User: What chemical problem does this site on V-type ATP synthase subunit F pose for an antibody?

Advisor: It combines greasy strands and helices with charged residues around them. A binder has to cover the hydrophobic side chains while leaving partners for any polar groups it buries. All structures and binding effects discussed here come from computer models of the interface, not from measurements.

User: The target sequence is: MSDHYKIAVLGDQDSVLGFKALGLDVFPAETVEEGRETLHRLARESYAIVYLTEQLAQGLAPEIARYKDDLTPAIILIPGKSGSLGIGMDNVKKSVERAVGADIL

The starting antibody Fv is: VH: EVQLLESGGGLVQPGGSLRLTCATSGFTFSDYIMSWVRQAPGKGLEWVSSYDNGLDMEYYADSVKGRFTISRDNSKSTLSLHMNSLRAEDSALYFCAKLGDPYLPSFAADSWGQGTLVTVSS VL: DIQMTQSPSTLSASVGDRVTITCRASQSVGMFLAWYQQKPGKAPKLLIYTISNLQSGVPSRFSGSGSGTEFTLTISSLQPDDFATYYCQHANPKPSTFGQGTKVEIK

Predicted complex (target, then binder):
């Protein structure tokens, strides 16, 4: 695929750092304030997809709703390292690995 | 095997109400985005509504906004569409559809039910 | 809302023909473009997602291409099972739109 779309992962460092090896843009944010600023920046920079940890998303409901009707970004919640004892994050990583291997992302 | 089975269609007068239900099996219902898509006789496909289980958000086509309500029951793995203030142009075969892997961002519907027919006629 | 316009609306073809169907979007849809096949009395079947990726179980004679606002579905050698109506879709949970359809008929 000659077109490459910008894909971000936003959340606590422990949750997001491993996605850097998959070629995604990683944005650590440890507070709701940092997450809010970063999410708005990612929207302004026309990121196609933002994977957002559920823990950070709990404080960002108004911001997520603001982008509900926009074509970009598509916000996809991921469980984070502390959620679901890590099982959900393994599933997310498997899906992303498959998508990168298929040149979808 | 993914299965989607719609029910609740029927004949109703203009201004009336119906509740469509989609019974699902073969996947973890609460992980997936679900959609209703309709097709009027002899016409093309028209998206109606989606429920994003991940974001807990509802989306509606402008033509049905304010009249239709999408909902789900995760304990029964069912999707519902509550249709109020029905009009003749709402007459269609209504399909339930499951979108693909929630973390693979295609948003394409990879599984469909057979549809349930809604006829709005006096 | 993004409008999706397909051409042609109807196409007559013979078995073995190469068939090309075009889908134009009123604005860029990025990667969120899918193609479906539908036969009379049946539910749609997903053929292609994210512009060019073939859904599992779909024959390799189907392919998709395009970018920005213009996309194509190609059937390299039409088979009897391929006479159907085809729809493109701007596929996302936010306002999702289908093209009006292209019916492929026996010549």
């Amino acid at each position: 695929m000659s077109d490459h779309y910008k894909i971000a992962v936003l959340g606590d460092q422990d949750s997001v750092l491993g996605f850097k090896a998959l070629g995604l843009d990683v944005f650590p944010a440890e507070t709701v304030e940092e997450g809010r600023e970063t999410l708005h920046r990612l929207a302004r920079e026309s990121y196609a997809i933002v994977y957002l940890t559920e823990q950070l998303a709990q404080g960002l409901a108004p911001e997520i709703a603001r982008y509900k009707d926009d074509l970009t970004p598509a916000i996809i919640l991921i469980p984070g390292k502390s959620g679901s004892l890590g099982i959900g994050m393994d599933n997310v990583k498997k899906s992303v690995e498959r998508a990168v291997g298929a040149d979808i992302l | 095997e993914v299965q989607l089975l719609e029910s609740g269609g029927g004949l109703v007068q203009p201004g009336g109400s119906l509740r469509l239900t989609c019974a699902t099996s073969g996947f973890t219902f609460s992980d997936y985005i679900m959609s209703w898509v309709r097709q009027a006789p002899g016409k093309g496909l028209e998206w109606v509504s989606s429920y994003d289980n991940g974001l807990d958000m509802e989306y509606y086509a402008d033509s049905v906004k304010g009249r239709f309500t999408i909902s789900r029951d995760n304990s029964k793995s069912t999707l519902s569409l509550h249709m109020n203030s029905l009009r003749a142009e709402d007459s269609a075969l209504y399909f339930c559809a499951k979108l693909g892997d929630p973390y693979l961002p295609s948003f394409a519907a990879d599984s469909w039910g057979q549809g349930t027919l809604v006829t709005v006629s006096s | 809302d993004i409008q999706m316009t397909q051409s042609p609306s109807t196409l007559s073809a013979s078995v073995g023909d190469r068939v090309t169907i075009t889908c134009r979007a009123s604005q860029s849809v990025g990667m969120f473009l899918a193609w479906y096949q539908q036969k009379p009395g049946k539910a749609p079947k997903l053929l292609i997602y994210t512009i060019s990726n073939l859904q599992s179980g779909v024959p390799s004679r189907f392919s998709g291409s395009g970018s920005g606002t213009e996309f194509t579905l190609t059937i390299s050698s039409l088979q009897p099972d391929d006479f159907a109506t085809y729809y493109c879709q701007h596929a996302n949970p936010k306002p999702s739109t289908f093209g009006q359809g292209t019916k492929v008929e026996i010549k």

How do they meet?

Advisor: With each chain numbered sequentially, heavy CDR-H3 lies across the target's strands and the helix bearing Ser95. Heavy CDR-H2 reaches target Lys68 and Leu77, while the light chain meets target Tyr5, Leu71 and Ile104.

User: The starting design is the current lead. What does heavy D101W+P105M do?

Advisor: Computed binding goes down. Heavy Asp101 hydrogen-bonds to target Ser95 and forms a salt bridge with Arg98, whereas tryptophan only grazes target Leu77. Heavy Met105 trades proline's contact with target Ile49 for Tyr51 and Val96. The pose shifts, and heavy Tyr103 loses its backbone hydrogen bond to target Tyr51. Either edit could be responsible.

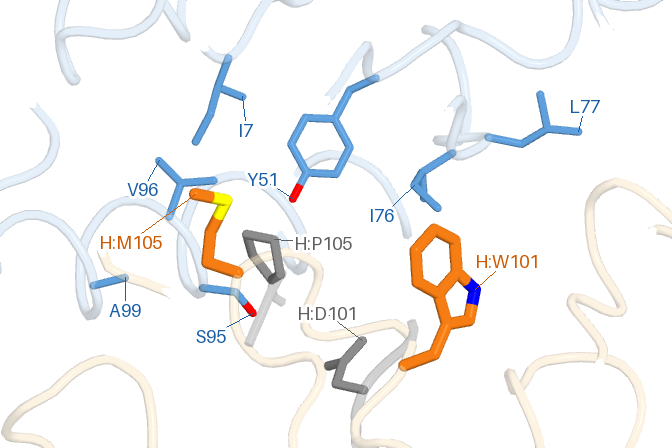
Heavy D101W+P105M near target Tyr51, Leu77, Ser95 and Val96, with the old binder overlaid on the new pose, old side chains gray, new ones orange and target residues blue. Throughout, dashed lines are the polar contacts of just the one model drawn; the description keeps to bonds found in a majority of the models.

User: And heavy P105Y alone?

Advisor: It is predicted to bind worse. Heavy Pro105 rests against target Ile49, but with tyrosine no reliable pose emerges. The large ring may not fit, or the loop may need proline's rigidity.

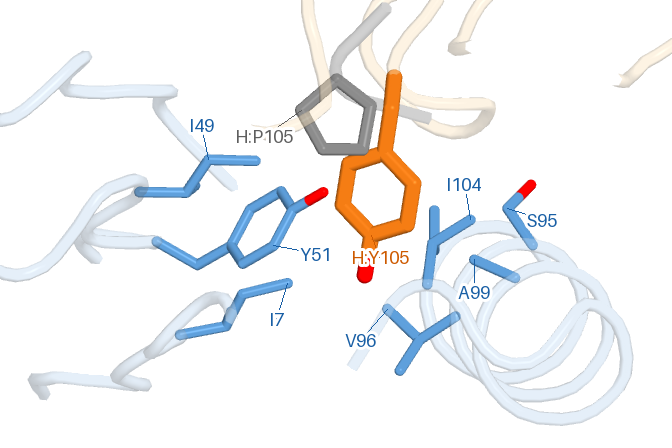
Heavy P105Y among target Ile49, Tyr51, Val96 and Ile104.

User: What about heavy G54H?

Advisor: Computed binding is essentially unchanged, so the current lead stays. Glycine and histidine both only brush target Leu77, suggesting room for a side chain but little to gain from this one.

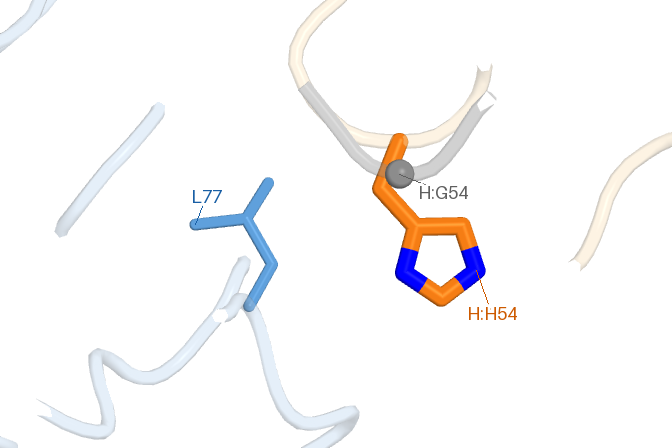
Heavy G54H beside target Leu77.

User: How does heavy Y103K + light N53K fare?

Advisor: Computed binding drops sharply, and the model cannot settle on a pose. In the current lead, heavy Tyr103 nestles against target Ile76, Ile78 and Val92, and light Asn53 touches target Ile104. Both edits put charge beside hydrophobic side chains, a plausible cost at either position.

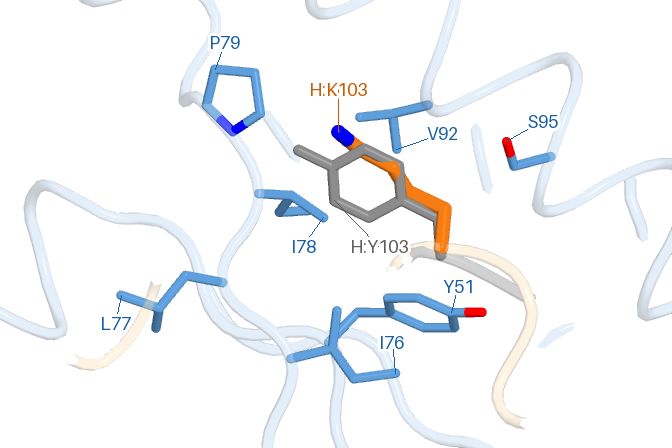
Heavy Y103K near target Tyr51, Ile76, Ile78 and Val92.

User: What if the pair is heavy D101A+Y103K?

Advisor: That is predicted to bind far worse, with no dependable pose. Alanine cannot make heavy Asp101's polar links to target Ser95 and Arg98, and lysine again replaces the aromatic ring. The shared Y103K is a suspect, but neither trial isolates it.

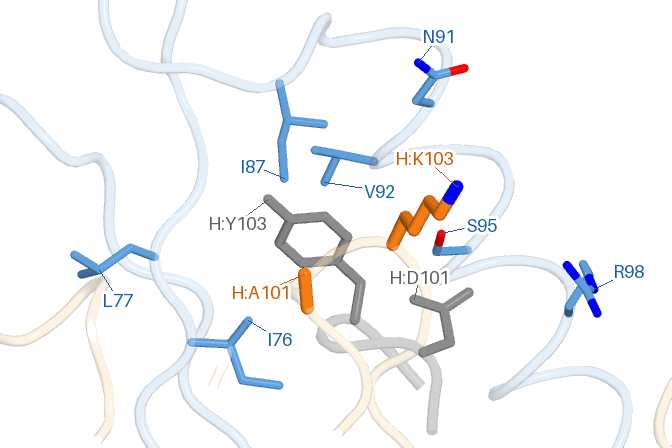
Heavy D101A+Y103K near target Ile76, Val92, Ser95 and Arg98.

User: In CDR-H2, what does heavy G54I+L55Y do?

Advisor: Computed binding falls steeply. Heavy Leu55 normally leans on target Leu77, but this variant cannot be placed with confidence. Two bulkier neighbors may crowd the strand, or isoleucine may resist a backbone shape that glycine allows.

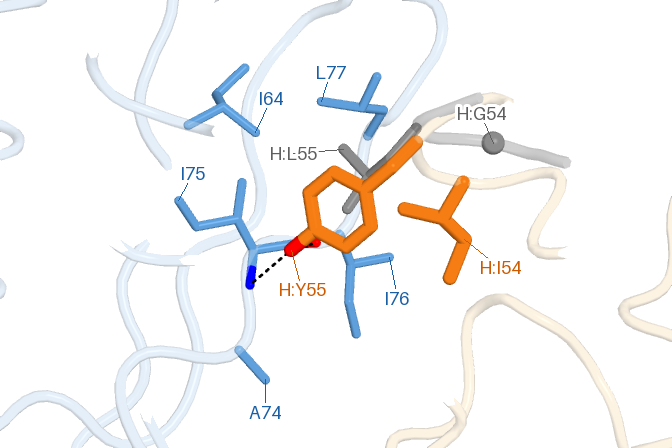
Heavy G54I+L55Y near target Ile64, Ile75 and Leu77.

User: And heavy D101Y+P102A?

Advisor: The pair is predicted to bind much worse and yields no trustworthy pose. Tyrosine removes the charge that pairs with target Arg98. Heavy Pro102 only skims target Ile76, but it may brace the loop in a way alanine cannot.

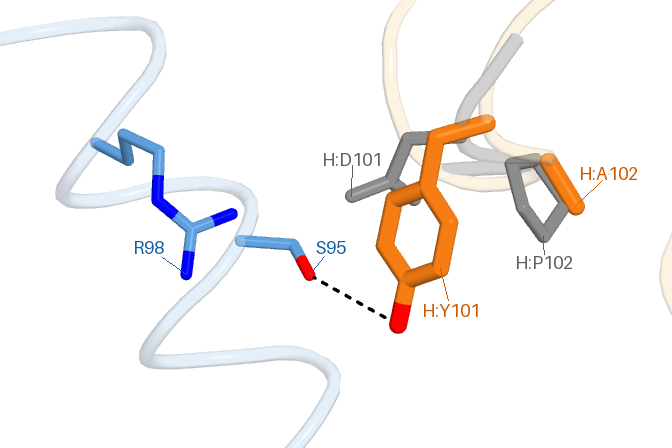
Heavy D101Y+P102A beside target Ser95 and Arg98.

User: What happens with heavy L55H + light S52L?

Advisor: Computed binding goes down a long way, and the pose becomes uncertain. Light Ser52 has no consistent target contact to lose, so suspicion falls on polar histidine replacing heavy Leu55 against target Leu77, though the light edit could matter indirectly.

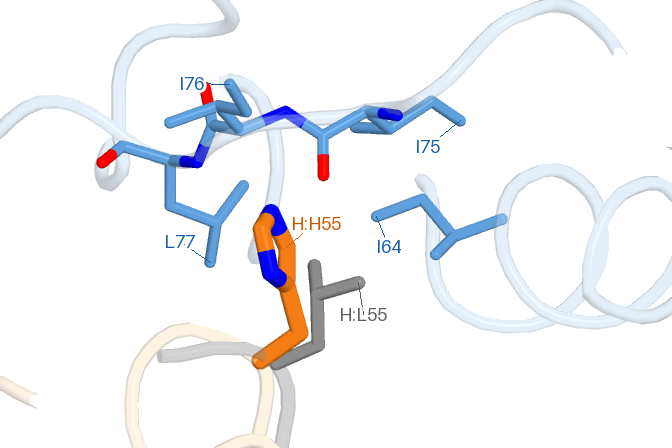
Heavy L55H overlaid on the earlier design's pose, near target Ile64 and Leu77.

User: And heavy L55Q + light S52Y?

Advisor: This too is predicted to bind far worse, without a convincing pose. Glutamine brings an amide to a greasy spot. Tyrosine, histidine and glutamine at heavy 55 all fit a preference for an aliphatic side chain, but each comes with a second edit.

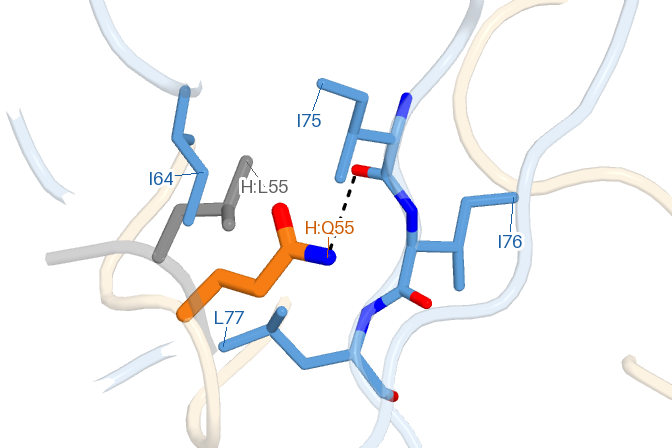
Heavy L55Q near target Ile64, Ile76 and Leu77.

User: What does light G30L+P93Y do?

Advisor: Computed binding goes up, and this becomes the current lead. Light Gly30 offers just a backbone hydrogen bond to target Tyr5, while leucine packs against target Tyr5 and Leu71. Light Pro93 has no stable contact, while tyrosine covers target Ala74 and hydrogen-bonds to the Ile75 backbone. Both appear to fill unused surface, though this trial cannot divide the credit.

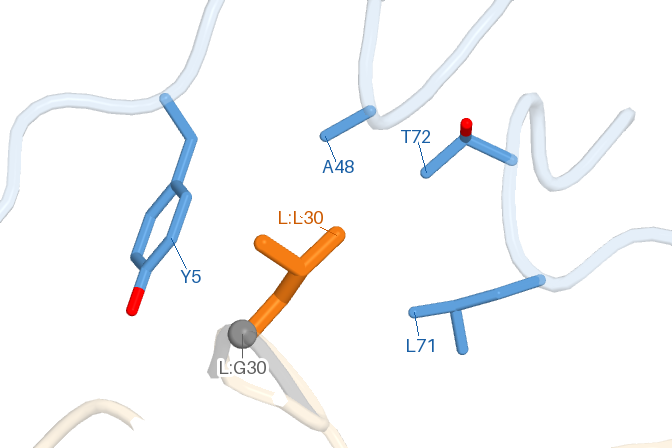
Light G30L near target Tyr5, Ala48 and Leu71.

User: From there, what about heavy P105D + light N53S?

Advisor: Predicted binding is much worse, and no pose is reliable. Heavy Pro105 now touches target Ile49, Ile104 and Leu105, an unwelcoming setting for aspartate's charge. Serine may also shorten light Asn53's reach toward target Ile104.

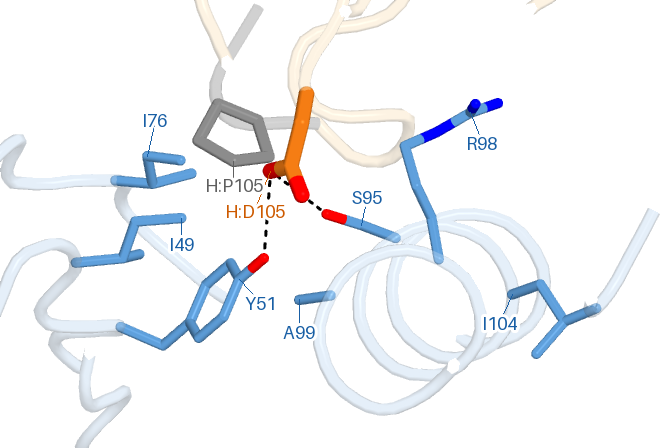
Heavy P105D near target Ile49, Tyr51 and Ile104.

User: How about light N92F+P95R?

Advisor: It is predicted to bind better and takes over as the current lead. Light Asn92 hardly reaches target Leu71, whereas phenylalanine lies against target Leu71 and Ala74. Light Pro95 skims target Lys68 and Asp69, and arginine only skims Asp69. Added hydrophobic cover is the likelier explanation, but the edits are not separated.

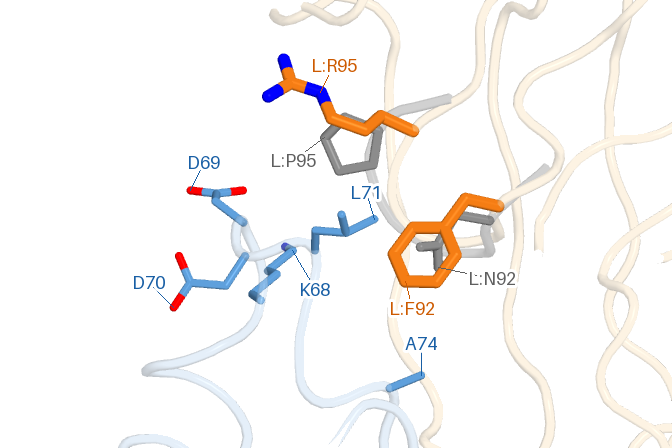
Light N92F+P95R near target Asp69, Leu71 and Ala74.

User: What does heavy D52Y do?

Advisor: Computed binding rises, so this edit joins the current lead. Heavy Asp52 makes no lasting target contact. Tyrosine packs against target Ile76 and hydrogen-bonds to the Leu77 backbone. Some packing changes elsewhere, including heavy Phe107 leaving target Ala74. Tyrosine probably suits this strand because its ring covers a greasy side chain while its hydroxyl can satisfy the backbone.

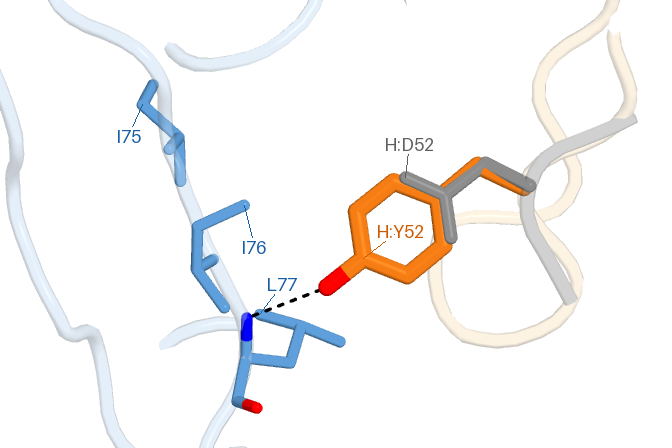
Heavy D52Y beside target Ile75, Ile76 and Leu77.

User: What if light L30G restores the glycine?

Advisor: Computed binding plunges. Both residues make a backbone hydrogen bond to target Tyr5 in this setting, but only leucine packs on it. Heavy Leu104 also loses contact with target Arg98. This single edit shows that the leucine matters, probably through its packing and perhaps by steadying the loop.

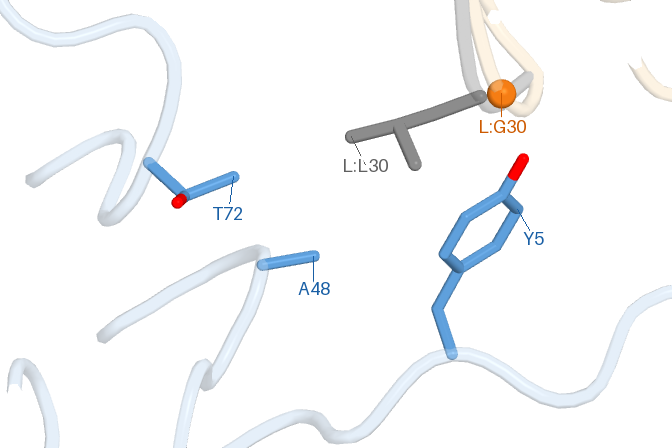
Light L30G near target Tyr5, Ala48 and Thr72.

User: And heavy Y59D?

Advisor: The variant is predicted to bind far worse. Heavy Tyr59 lies against target Lys68, while aspartate finds no steady partner despite its opposite charge. Heavy Glu58 loses its backbone hydrogen bond to that lysine, and heavy Tyr103 stops packing on target Tyr51 and Ile76. The lysine seems better served by a ring along its hydrocarbon stem than by a short acid.

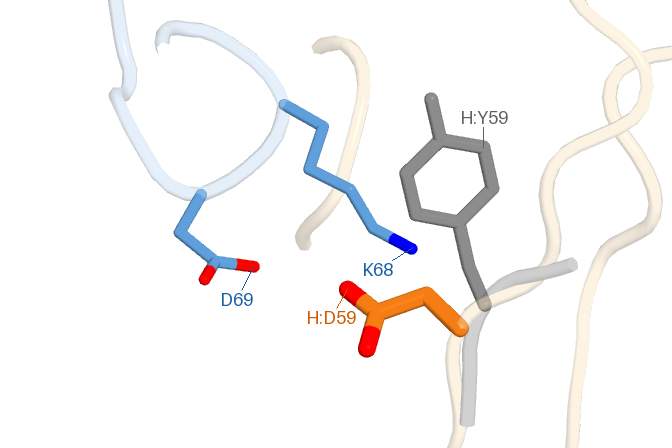
Heavy Y59D beside target Lys68 and Asp69.

User: What does heavy Y52K + light R95I do?

Advisor: Computed binding goes down. Heavy Lys52 hydrogen-bonds to the target's Ile75 backbone but gives up tyrosine's packing on Ile76 and its bond to Leu77. Light Arg95 packs on target Leu71 in the current lead, and isoleucine scarcely reaches it. A hydrogen bond alone may not replace the ring, although either edit could contribute.

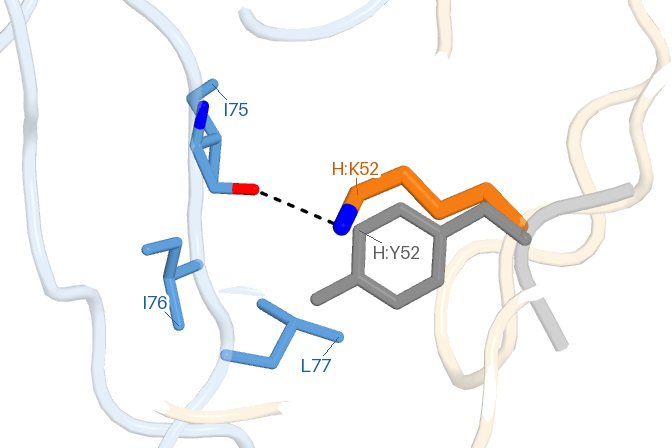
Heavy Y52K beside target Ile75, Ile76 and Leu77.

User: And light Y93A?

Advisor: Much worse binding is predicted. Light Tyr93 covers target Ala74 and Ile76 and hydrogen-bonds to the Ile75 backbone, and alanine keeps none of this. Heavy Met57 and Glu58 also lose contacts with target Lys68, suggesting that this tyrosine helps seat both chains.

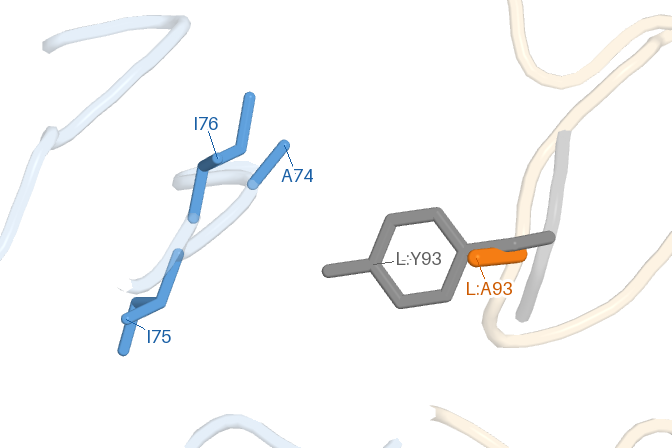
Light Y93A beside target Ala74, Ile75 and Ile76.

User: Which design comes out best overall?

Advisor: The one carrying heavy D52Y and light G30L+N92F+P93Y+P95R. It is predicted to bind far better than the start, with a confidently modelled interface.

Its sequence is: VH: EVQLLESGGGLVQPGGSLRLTCATSGFTFSDYIMSWVRQAPGKGLEWVSSYYNGLDMEYYADSVKGRFTISRDNSKSTLSLHMNSLRAEDSALYFCAKLGDPYLPSFAADSWGQGTLVTVSS VL: DIQMTQSPSTLSASVGDRVTITCRASQSVLMFLAWYQQKPGKAPKLLIYTISNLQSGVPSRFSGSGSGTEFTLTISSLQPDDFATYYCQHAFYKRSTFGQGTKVEIK

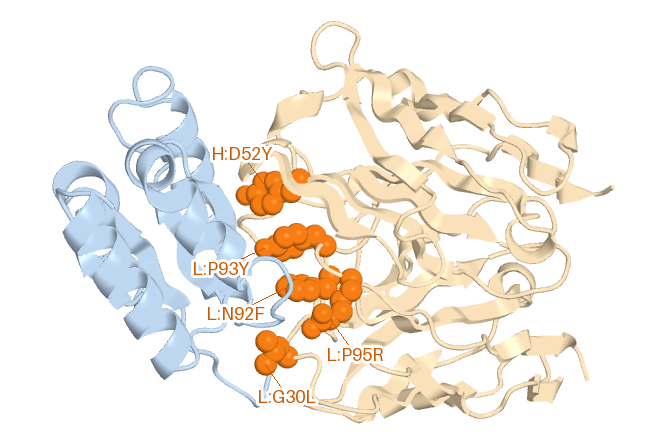
The whole final complex, with the target pale blue, the binder pale orange and side chains that differ from the start as orange spheres.

User: So what does this target want from a binder?

Advisor: The predictions favor tyrosines along the target strand from Ala74 to Ile78, where they combine packing with hydrogen bonds to the backbone. Heavy Tyr52, heavy Tyr103 and light Tyr93 all do this. Single edits support heavy Tyr52 and light Tyr93, along with light Leu30 against target Tyr5, heavy Tyr59 against target Lys68, and compact heavy Pro105 by target Ile49.

Evidence from paired edits is less direct, but favors keeping heavy Tyr103, aliphatic heavy Leu55 on target Leu77, light Phe92 over target Leu71 and Ala74, and heavy Asp101 by target Ser95. Light Lys94 hydrogen-bonds to the backbone around target Lys68 to Pro73, though no trial tests it.

The predictions argue against putting charged or polar side chains on the hydrophobic patches, adding bulk at heavy 105, stripping the side chains at light 30 and 93, or trading a well-packed ring for a hoped-for salt bridge.